# Nanobody design against a Phycisphaerae acyl carrier protein

The helical site on this acyl carrier protein from Phycisphaerae mixes exposed leucine, valine and methionine side chains with aspartates and glutamates. A binder has to cover the greasy parts without stripping water from carboxylates and leaving them unpaired. The binder here was a 113-residue nanobody (VHH), mutated by a script. All structures and binding effects below were model predictions, and experiments might show otherwise.

Target sequence: MRDDSPSPEPEAKRPGLKLAQGHATIEAQPPRRRAGSSYRRRTDVTEAEIEAKVIDIVAEQMGVDKSEITRETNFTNDLNADSLDTVELVMEFEDEFETSIPDEEAEKIQTVGQAIEYICKAAGNKG

Starting nanobody: DVQLQASGGGSVQAGGSLRLSCVASQNLPPSTFVGWYRQVPGSQRERVALIGGDRRAFAGSVEGRFTISRDNAKNSIYLQMNNLKPEDSAVYYCRAKLYGPYWGQGTQVTVSS

Predicted complex (target, then binder):
């Protein structure tokens, strides 16, 4: 119903995502199967939160249902994003996640999953 | 606080030119992402042109006719509108995402046939 209207409430506070700085990399996928190393799911929660926010942004910006979006969703081919859509998505990601995406890196981001991967790497820069 | 203000609108004949200004009251970081938008009464607001760092993008309806530039010394972003058409008539706004959903009053552009 009413996500069309701009909220009258300004953002008075930083995003409450202090957890976004998790060690979000699943650097190799095998380690998640072992108990033992400092595996705790904080990394999974942080990555899952980044993914949820990216999907929210894409759904709202492109006017599609979140259920239509997967990591393989291509902005241009699947969502018909034009150059304005892609630049604005990058701006929204930079704002939401307080990160900078150089133009050369932005050109490589063609799918939702690629956006998530870049943002996770930028947040942790350890993975 | 209001950080960005659009101005420079006016009336011109078709084929004419106008330059709109988006002025910040404080220093803008050089890579600040700013969008120009326009709206006619009864229609949805549409994006016109975006600038972020060195990257620029334009709506198809204005590509080749509009250009966008940044003057960091004056905390200003300019939209140069050439070969104006009556369908370009609208209220024009500038906005940076970091300021939330504030749109301000904008500046009226009227292009007569």
């Amino acid at each position: 119903m009413r996500d069309d209207s701009p909220s009258p409430e300004p953002e008075a506070k930083r995003p409450g995502l202090k957890l976004a700085q998790g060690h979000a990399t699943i650097e190799a996928q095998p380690p998640r199967r072992r108990a033992g190393s400092s595996y705790r799911r904080r990394t999974d929660v942080t990555e899952a939160e980044i993914e949820a926010k990216v999907i929210d942004i894409v759904a709202e910006q492109m006017g599609v249902d979140k259920s239509e979006i997967t990591r393989e969703t291509n902005f241009t081919n699947d969502l018909n994003a034009d150059s304005l859509d892609t630049v604005e998505l990058v701006m929204e990601f930079e704002d939401e996640f307080e990160t900078s995406i150089p133009d050369e890196e932005a050109e490589k981001i063609q799918t939702v999953g690629q956006a998530i991967e870049y943002i996770c790497k930028a947040a942790g820069n350890k993975g | 606080d209001v950080q960005l203000q659009a101005s420079g609108g006016g009336s011109v004949q078709a084929g004419g030119s106008l330059r709109l200004s988006c002025v910040a009251s404080q220093n803008l970081p050089p890579s600040t992402f700013v969008g120009w938008y326009r709206q006619v009464p009864g229609s949805q607001r549409e994006r016109v042109a975006l600038i972020g760092g060195d990257r620029r993008a334009f709506a198809g309806s204005v590509e080749g006719r509009f250009t966008i530039s940044r003057d960091n010394a004056k905390n200003s972003i300019y939209l140069q509108m050439n070969n104006l058409k009556p369908e370009d008539s609208a209220v024009y706004y500038c906005r940076a995402k970091l300021y939330g959903p504030y749109w301000g009053q904008g500046t009226q552009v009227t292009v007569s046939s």

Numbering runs sequentially along each chain and follows no antibody scheme. At the start, the binder's F33, R47, L50, R55, A57 and K97 lay along the target helix spanning L84 to E92, with framework residue R47 forming salt bridges to target D85 and E88. Each mutant was made from the working design, the best up to that point, and compared with it. All substitutions were in the binder.

## 1. L50I/L98H

L50 in CDR2 rested against target L84 and E88, while L98 in CDR3 had no lasting contact. The mutant underperformed badly in silico and was dropped. It could not be placed reliably on the target. Isoleucine branches closer to the backbone than leucine and may have fitted poorly, but the histidine could also have been responsible.

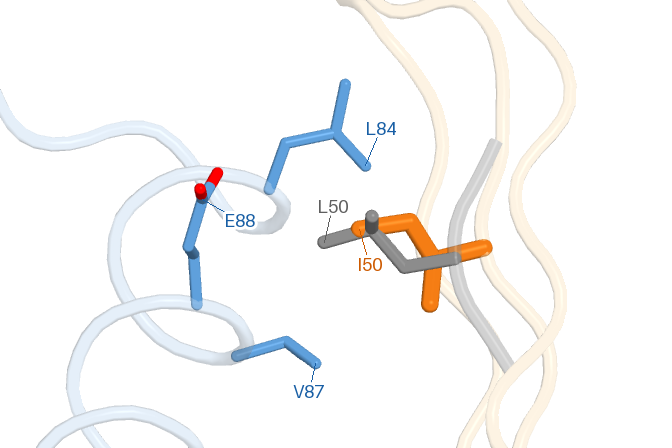
L50I near target L84, V87 and E88, with the old side chain gray, the new one orange and target residues blue. These views use one predicted model apiece and draw its polar contacts as dashes; the text follows the consensus of the predictions, so the two can differ.

## 2. L50P

Proline alone replaced the leucine that covered target L84 and E88. A large predicted loss followed, with no dependable binding geometry. Proline has less reach and lacks a backbone NH, so it may have both uncovered the target's L84 and distorted the binder's strand.

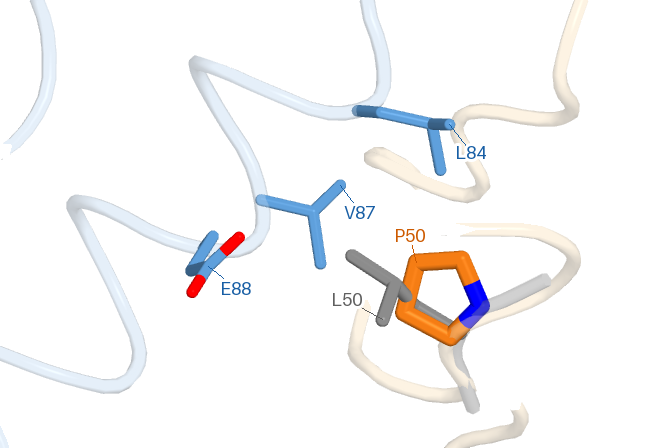
L50P laid onto the earlier pose, with target L84, V87 and E88.

## 3. F58M

F58 in CDR2 only grazed target S83 and L84. With methionine there, the mutant underperformed in silico, and its placement was uncertain. Such light contacts explained little, though the ring may have helped support CDR2.

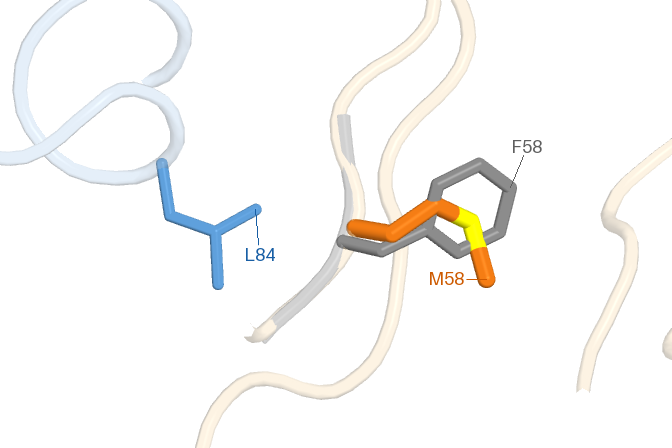
F58M laid onto the earlier pose, beside target L84.

## 4. A57T

The methyl group of A57 in CDR2 sat against target L84. Changing it to threonine brought a large predicted loss. No convincing complex emerged, which suggested too little room for a branched, partly polar side chain.

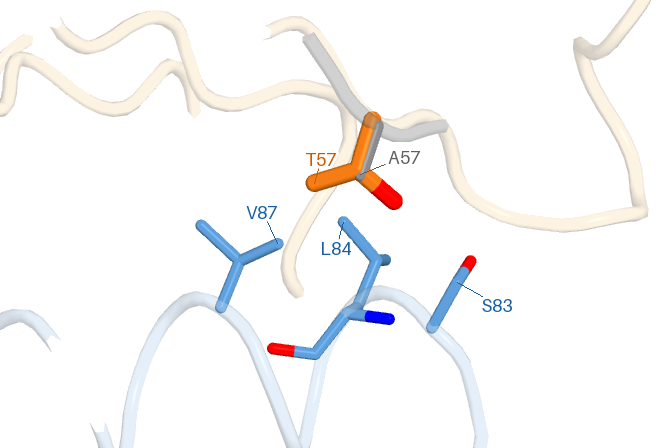
A57T laid onto the earlier pose, with target S83, L84 and V87.

## 5. F58Y/K97Y

Tyrosines replaced F58, at the fringe of target S83 and L84, and K97 in CDR3, which leaned on target E92. This mutant fell far below the working design in silico and had no well-defined orientation. Removing a positive charge beside an acidic helix was a plausible cause, although the two substitutions could not be separated.

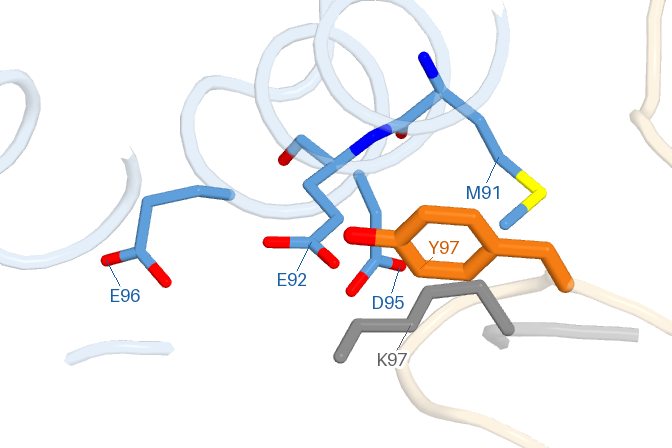
K97Y laid onto the earlier pose, with target M91, E92, D95 and E96.

## 6. P101N

P101 in CDR3 made no persistent contact with the target. The asparagine mutant outperformed in silico and became the working design.

N101 formed no lasting contact either, but the nanobody settled differently. Binder R95 gained a salt bridge to target E88, and binder K97 gained one to target D95. Binder F33 left target E88, binder R55 left target V87, and binder D54 came near the like-charged target D103. The benefit was probably indirect, through a CDR3 conformation that allowed better charge pairing.

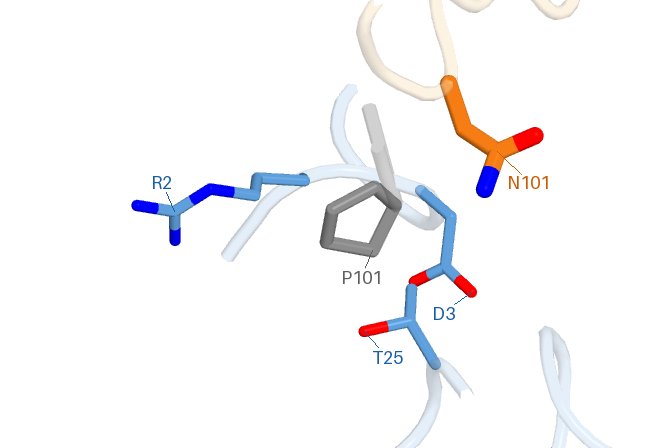
P101N with the old binder laid onto the new pose, showing target R2, D3 and T25.

## 7. K97Y

Binder K97 now lay along target M91 and D95 and formed a salt bridge with the latter. Tyrosine, tried by itself, produced a large predicted loss and left the binding mode unresolved. Lysine offers a hydrocarbon stem for methionine and a charged tip for aspartate, and tyrosine presumably could not do both jobs.

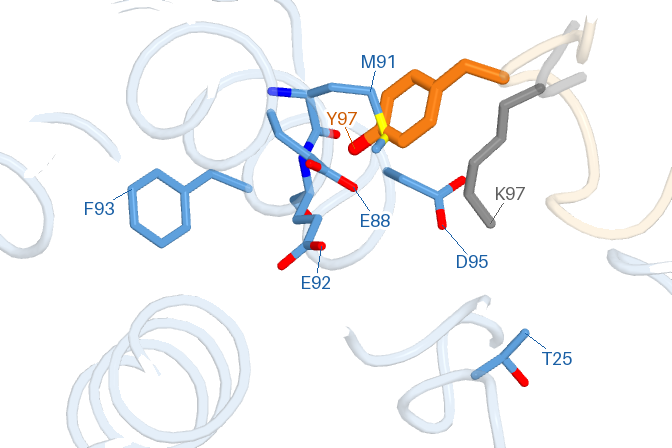
K97Y laid onto the earlier pose, with target residues including M91, E92 and D95.

## 8. F33V/R55V

F33 in CDR1 covered target V87 and M91. R55 in CDR2 touched target V90, D103 and A106, formed salt bridges with E94 and D103, and hydrogen-bonded to the target backbone at I101. With valine at both positions, the mutant underperformed heavily in silico. It found no reliable fit, perhaps because an aromatic surface and a polar network were removed together.

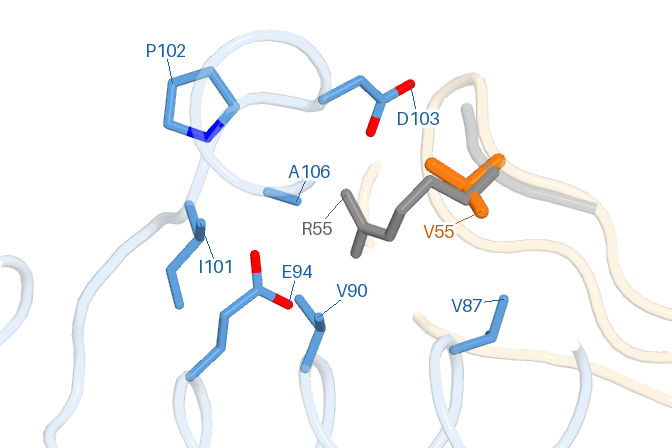
R55V laid onto the earlier pose, with target residues including V90, E94, I101 and D103.

## 9. G52P

G52 in CDR2 brushed target V87 and D103. Proline in its place gave a large predicted loss, and the complex could not be modelled with confidence. Its ring may have forced a backbone shape that did not suit the loop.

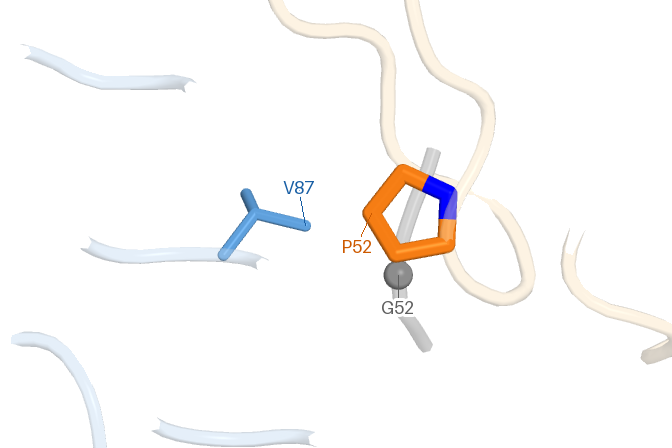
G52P beside target V87.

## 10. A57I/A59W

Both CDR2 alanines were enlarged: A57 was nestled against target S83, L84 and V87, and A59 just reached L84. The mutant underperformed by a wide margin in silico, without a trustworthy docked position. Crowding at 57 would agree with the threonine result, but the tryptophan may have contributed.

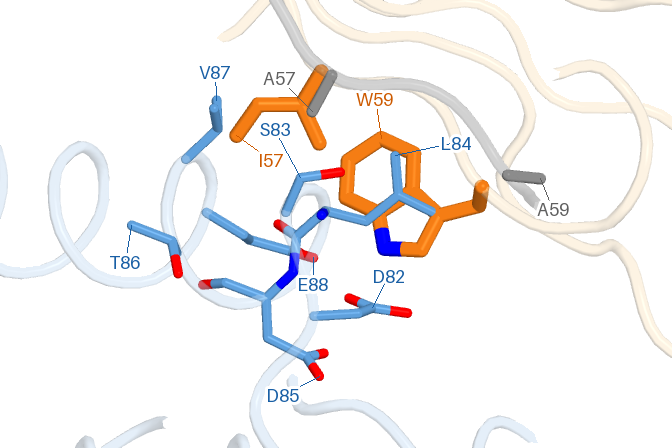
A57I/A59W laid onto the earlier pose, with target residues D82 through E88.

## 11. N101T

Binder N101, which had no consistent target partner, became threonine. The result was a large predicted loss. T101 also stayed clear of the target, while the binder moved so that its L50 met target E88 and its R55 met target V87. These contacts did not explain the loss. Asparagine may permit a loop shape that both proline and branched threonine disfavor.

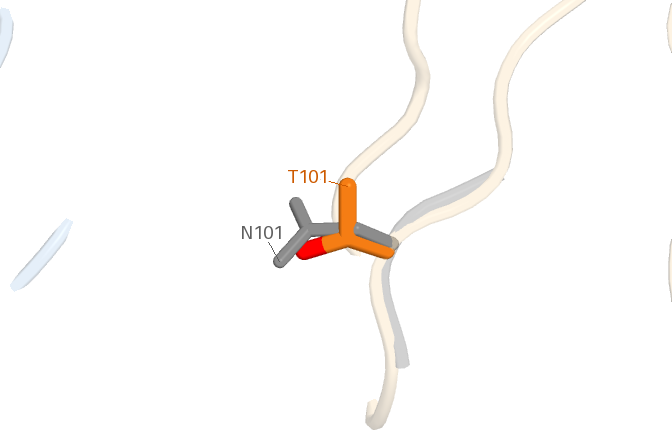
N101T with the old binder laid onto the new pose, with no target residue close enough to draw.

## 12. R55E/N101L

Glutamate replaced binder R55, the partner of target E94 and D103, and leucine replaced the noncontacting binder N101. In silico, this mutant greatly underperformed and could not be positioned with any certainty. A carboxylate facing two others would be expected to repel, though losing the asparagine may have been costly too.

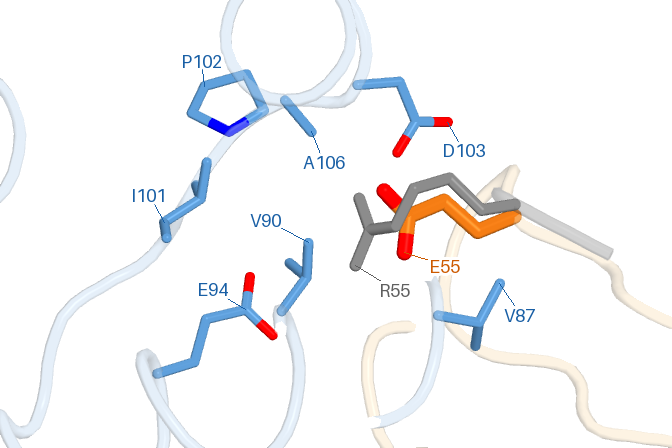
R55E laid onto the earlier pose, with target residues including V90, E94 and D103.

## 13. G52H/Y99R

Binder G52 only skimmed target V87 and D103, and Y99 in CDR3 had no regular contact. The pair of substitutions gave a predicted gain, and both entered the working design.

In the adjusted complex, H52 lay against target V90, M91 and E94 and hydrogen-bonded to E94. Histidine's polar ring plausibly suited this boundary between greasy and acidic surface. R99 made no sustained contact, but its charge might have helped from a distance, so neither substitution could take sole credit.

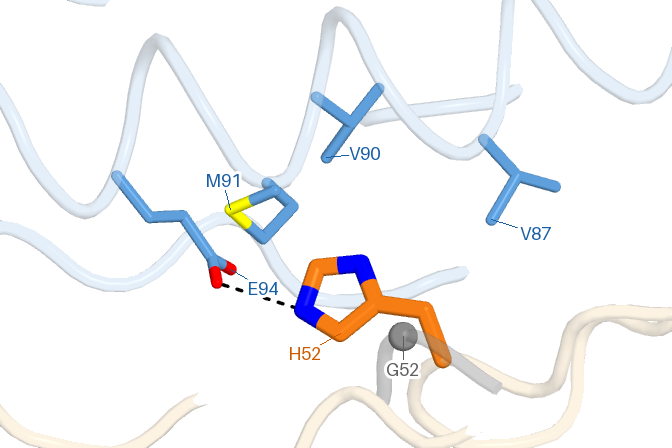
G52H with target V87, V90, M91 and E94.

## 14. K97R

Arginine replaced binder K97, which touched target M91 and paired with target D95. The mutant underperformed in silico. R97 kept both interactions and added a salt bridge to target E92 as the binder shifted. The contacts did not account for the loss, and the extra salt bridge was no guarantee of a better design.

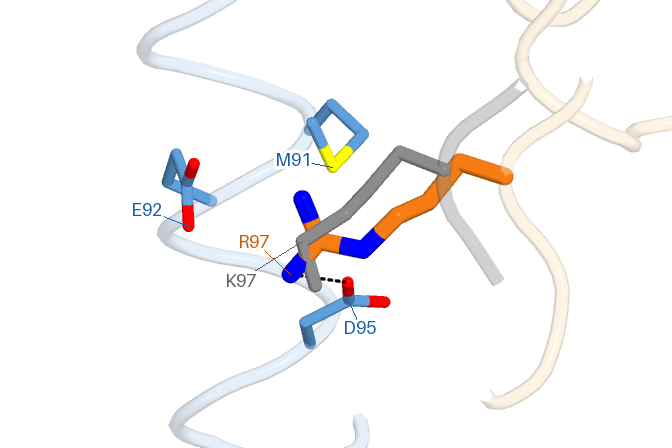
K97R with target M91, E92 and D95.

## 15. F33A

Binder F33 by now spanned target V87, E88 and M91. Trimming it to alanine caused a large predicted loss. The nanobody moved, and A33 reached only M91, probably leaving much of the nonpolar patch uncovered.

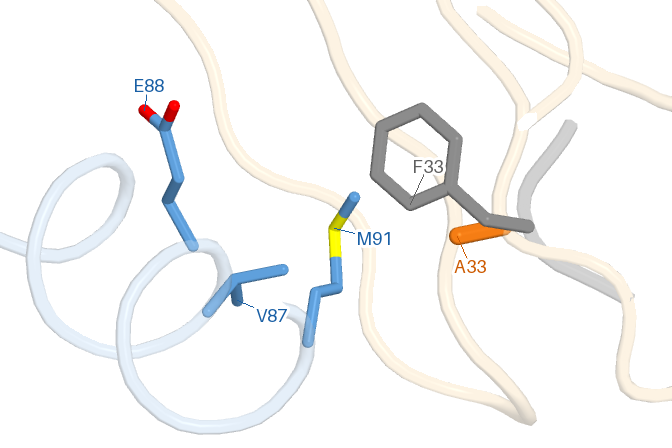
F33A with target V87, E88 and M91.

## 16. F33W

The same phenylalanine, over target V87, E88 and M91, was enlarged to tryptophan. This mutant underperformed severely in silico, and no credible arrangement was found. Together with the alanine result, this suggested a space closely matched to a single six-membered ring.

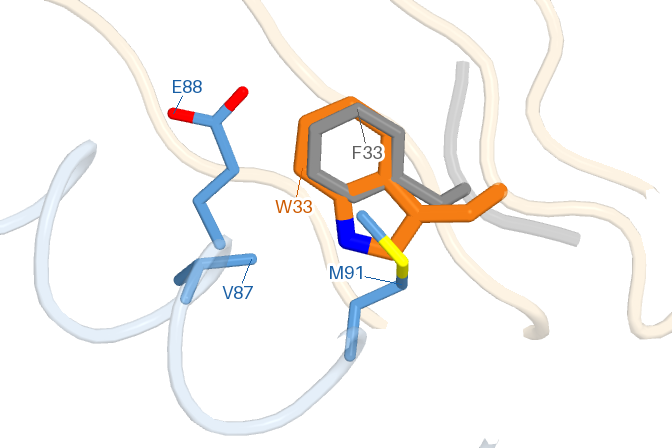
F33W with target V87, E88 and M91.

## 17. F33L/H52K

Leucine replaced binder F33 over target V87, E88 and M91, and lysine replaced binder H52 beside target V90, M91 and E94. The predicted loss was large, and the binding orientation was ambiguous. Lysine could in principle pair with the target's E94, but two flat rings around M91 had been removed, and either change might have spoiled the fit.

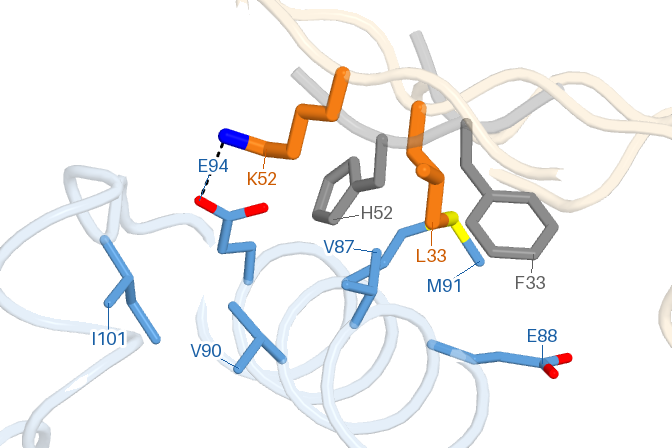
F33L/H52K with target residues including V87, V90, M91 and E94.

## 18. H52F

Binder H52, which touched target V90 and M91 and hydrogen-bonded to E94, became phenylalanine. The mutant trailed the working design by a long way in silico. F52 touched the same three residues but could not form the hydrogen bond. The binder also shifted, and its D54 lost a backbone hydrogen bond with target D103. Ring contact alone seemed insufficient beside a carboxylate that needed a polar partner.

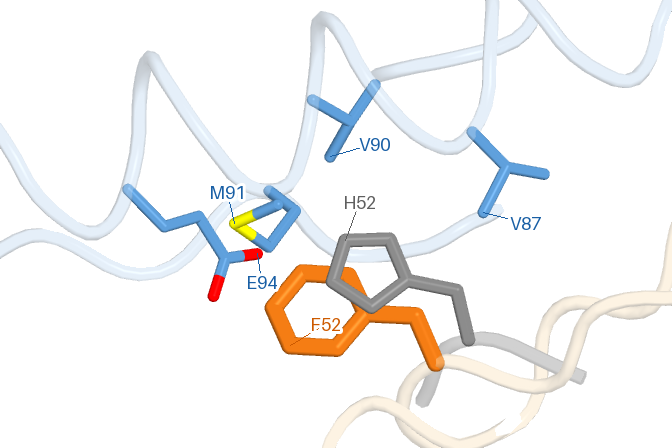
H52F with target V87, V90, M91 and E94.

## 19. A57G

Glycine removed the methyl group that binder A57 pressed against target S83, L84 and V87. The mutant outperformed strongly in silico and became the working design.

G57 touched those residues only lightly. As the complex readjusted, binder F58 gained a backbone hydrogen bond with target S83, while binder R55 lost its salt bridge to target D103. Removing the methyl probably let the CDR2 backbone approach the helix, consistent with the losses in both mutants that enlarged this position.

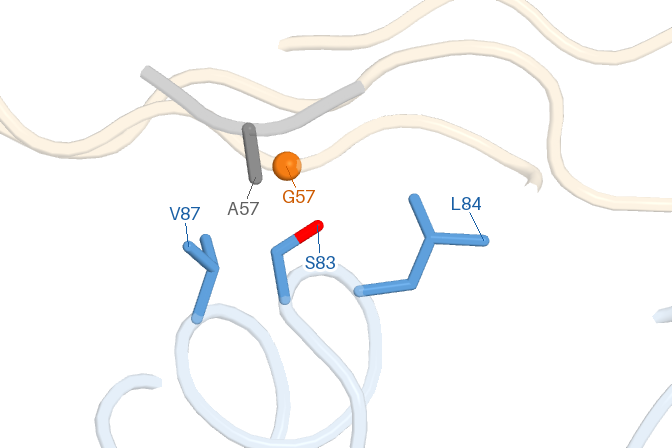
A57G with target S83, L84 and V87.

## The final design

The best design overall carried G52H/A57G/Y99R/P101N. It far outperformed the starting nanobody in silico, and its interface was predicted with confidence.

Final nanobody: DVQLQASGGGSVQAGGSLRLSCVASQNLPPSTFVGWYRQVPGSQRERVALIHGDRRGFAGSVEGRFTISRDNAKNSIYLQMNNLKPEDSAVYYCRAKLRGNYWGQGTQVTVSS

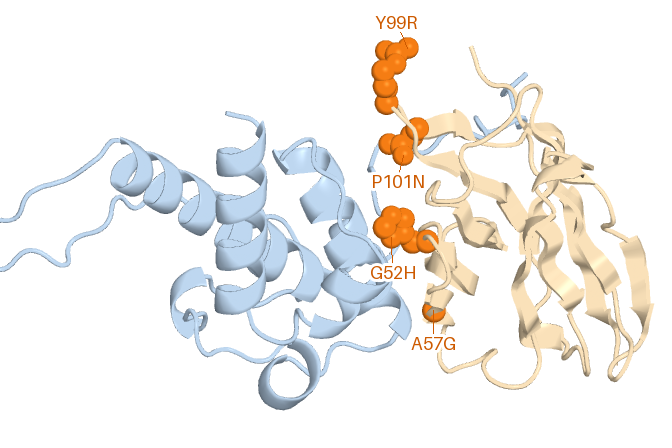
The final complex, with the target pale blue, the binder pale orange and side chains that differ from the start as orange spheres.

## What this target wants from a binder

The predictions favored closely sized nonpolar side chains over the helix: binder F33 on target V87, E88 and M91, and binder L50 on target L84. They favored glycine at binder position 57, next to the backbone hydrogen bond between binder F58 and target S83.

The target's acids were best met by specific polar partners: binder R47 for D85 and E88, binder H52 for E94, and binder K97 for D95. Binder R55 ended against target V87, D103 and A106, but was never changed alone. Binder framework residues R45, Y93 and W103 also contacted the target's P8 to P10 loop, and their importance was untested. Asparagine was preferred at binder position 101 despite having no lasting contact.

The predictions argued against proline at binder positions 50 and 52, added bulk at 57, a larger or smaller side chain at 33, a nonpolar ring at 52, methionine at 58, and tyrosine or even arginine at 97.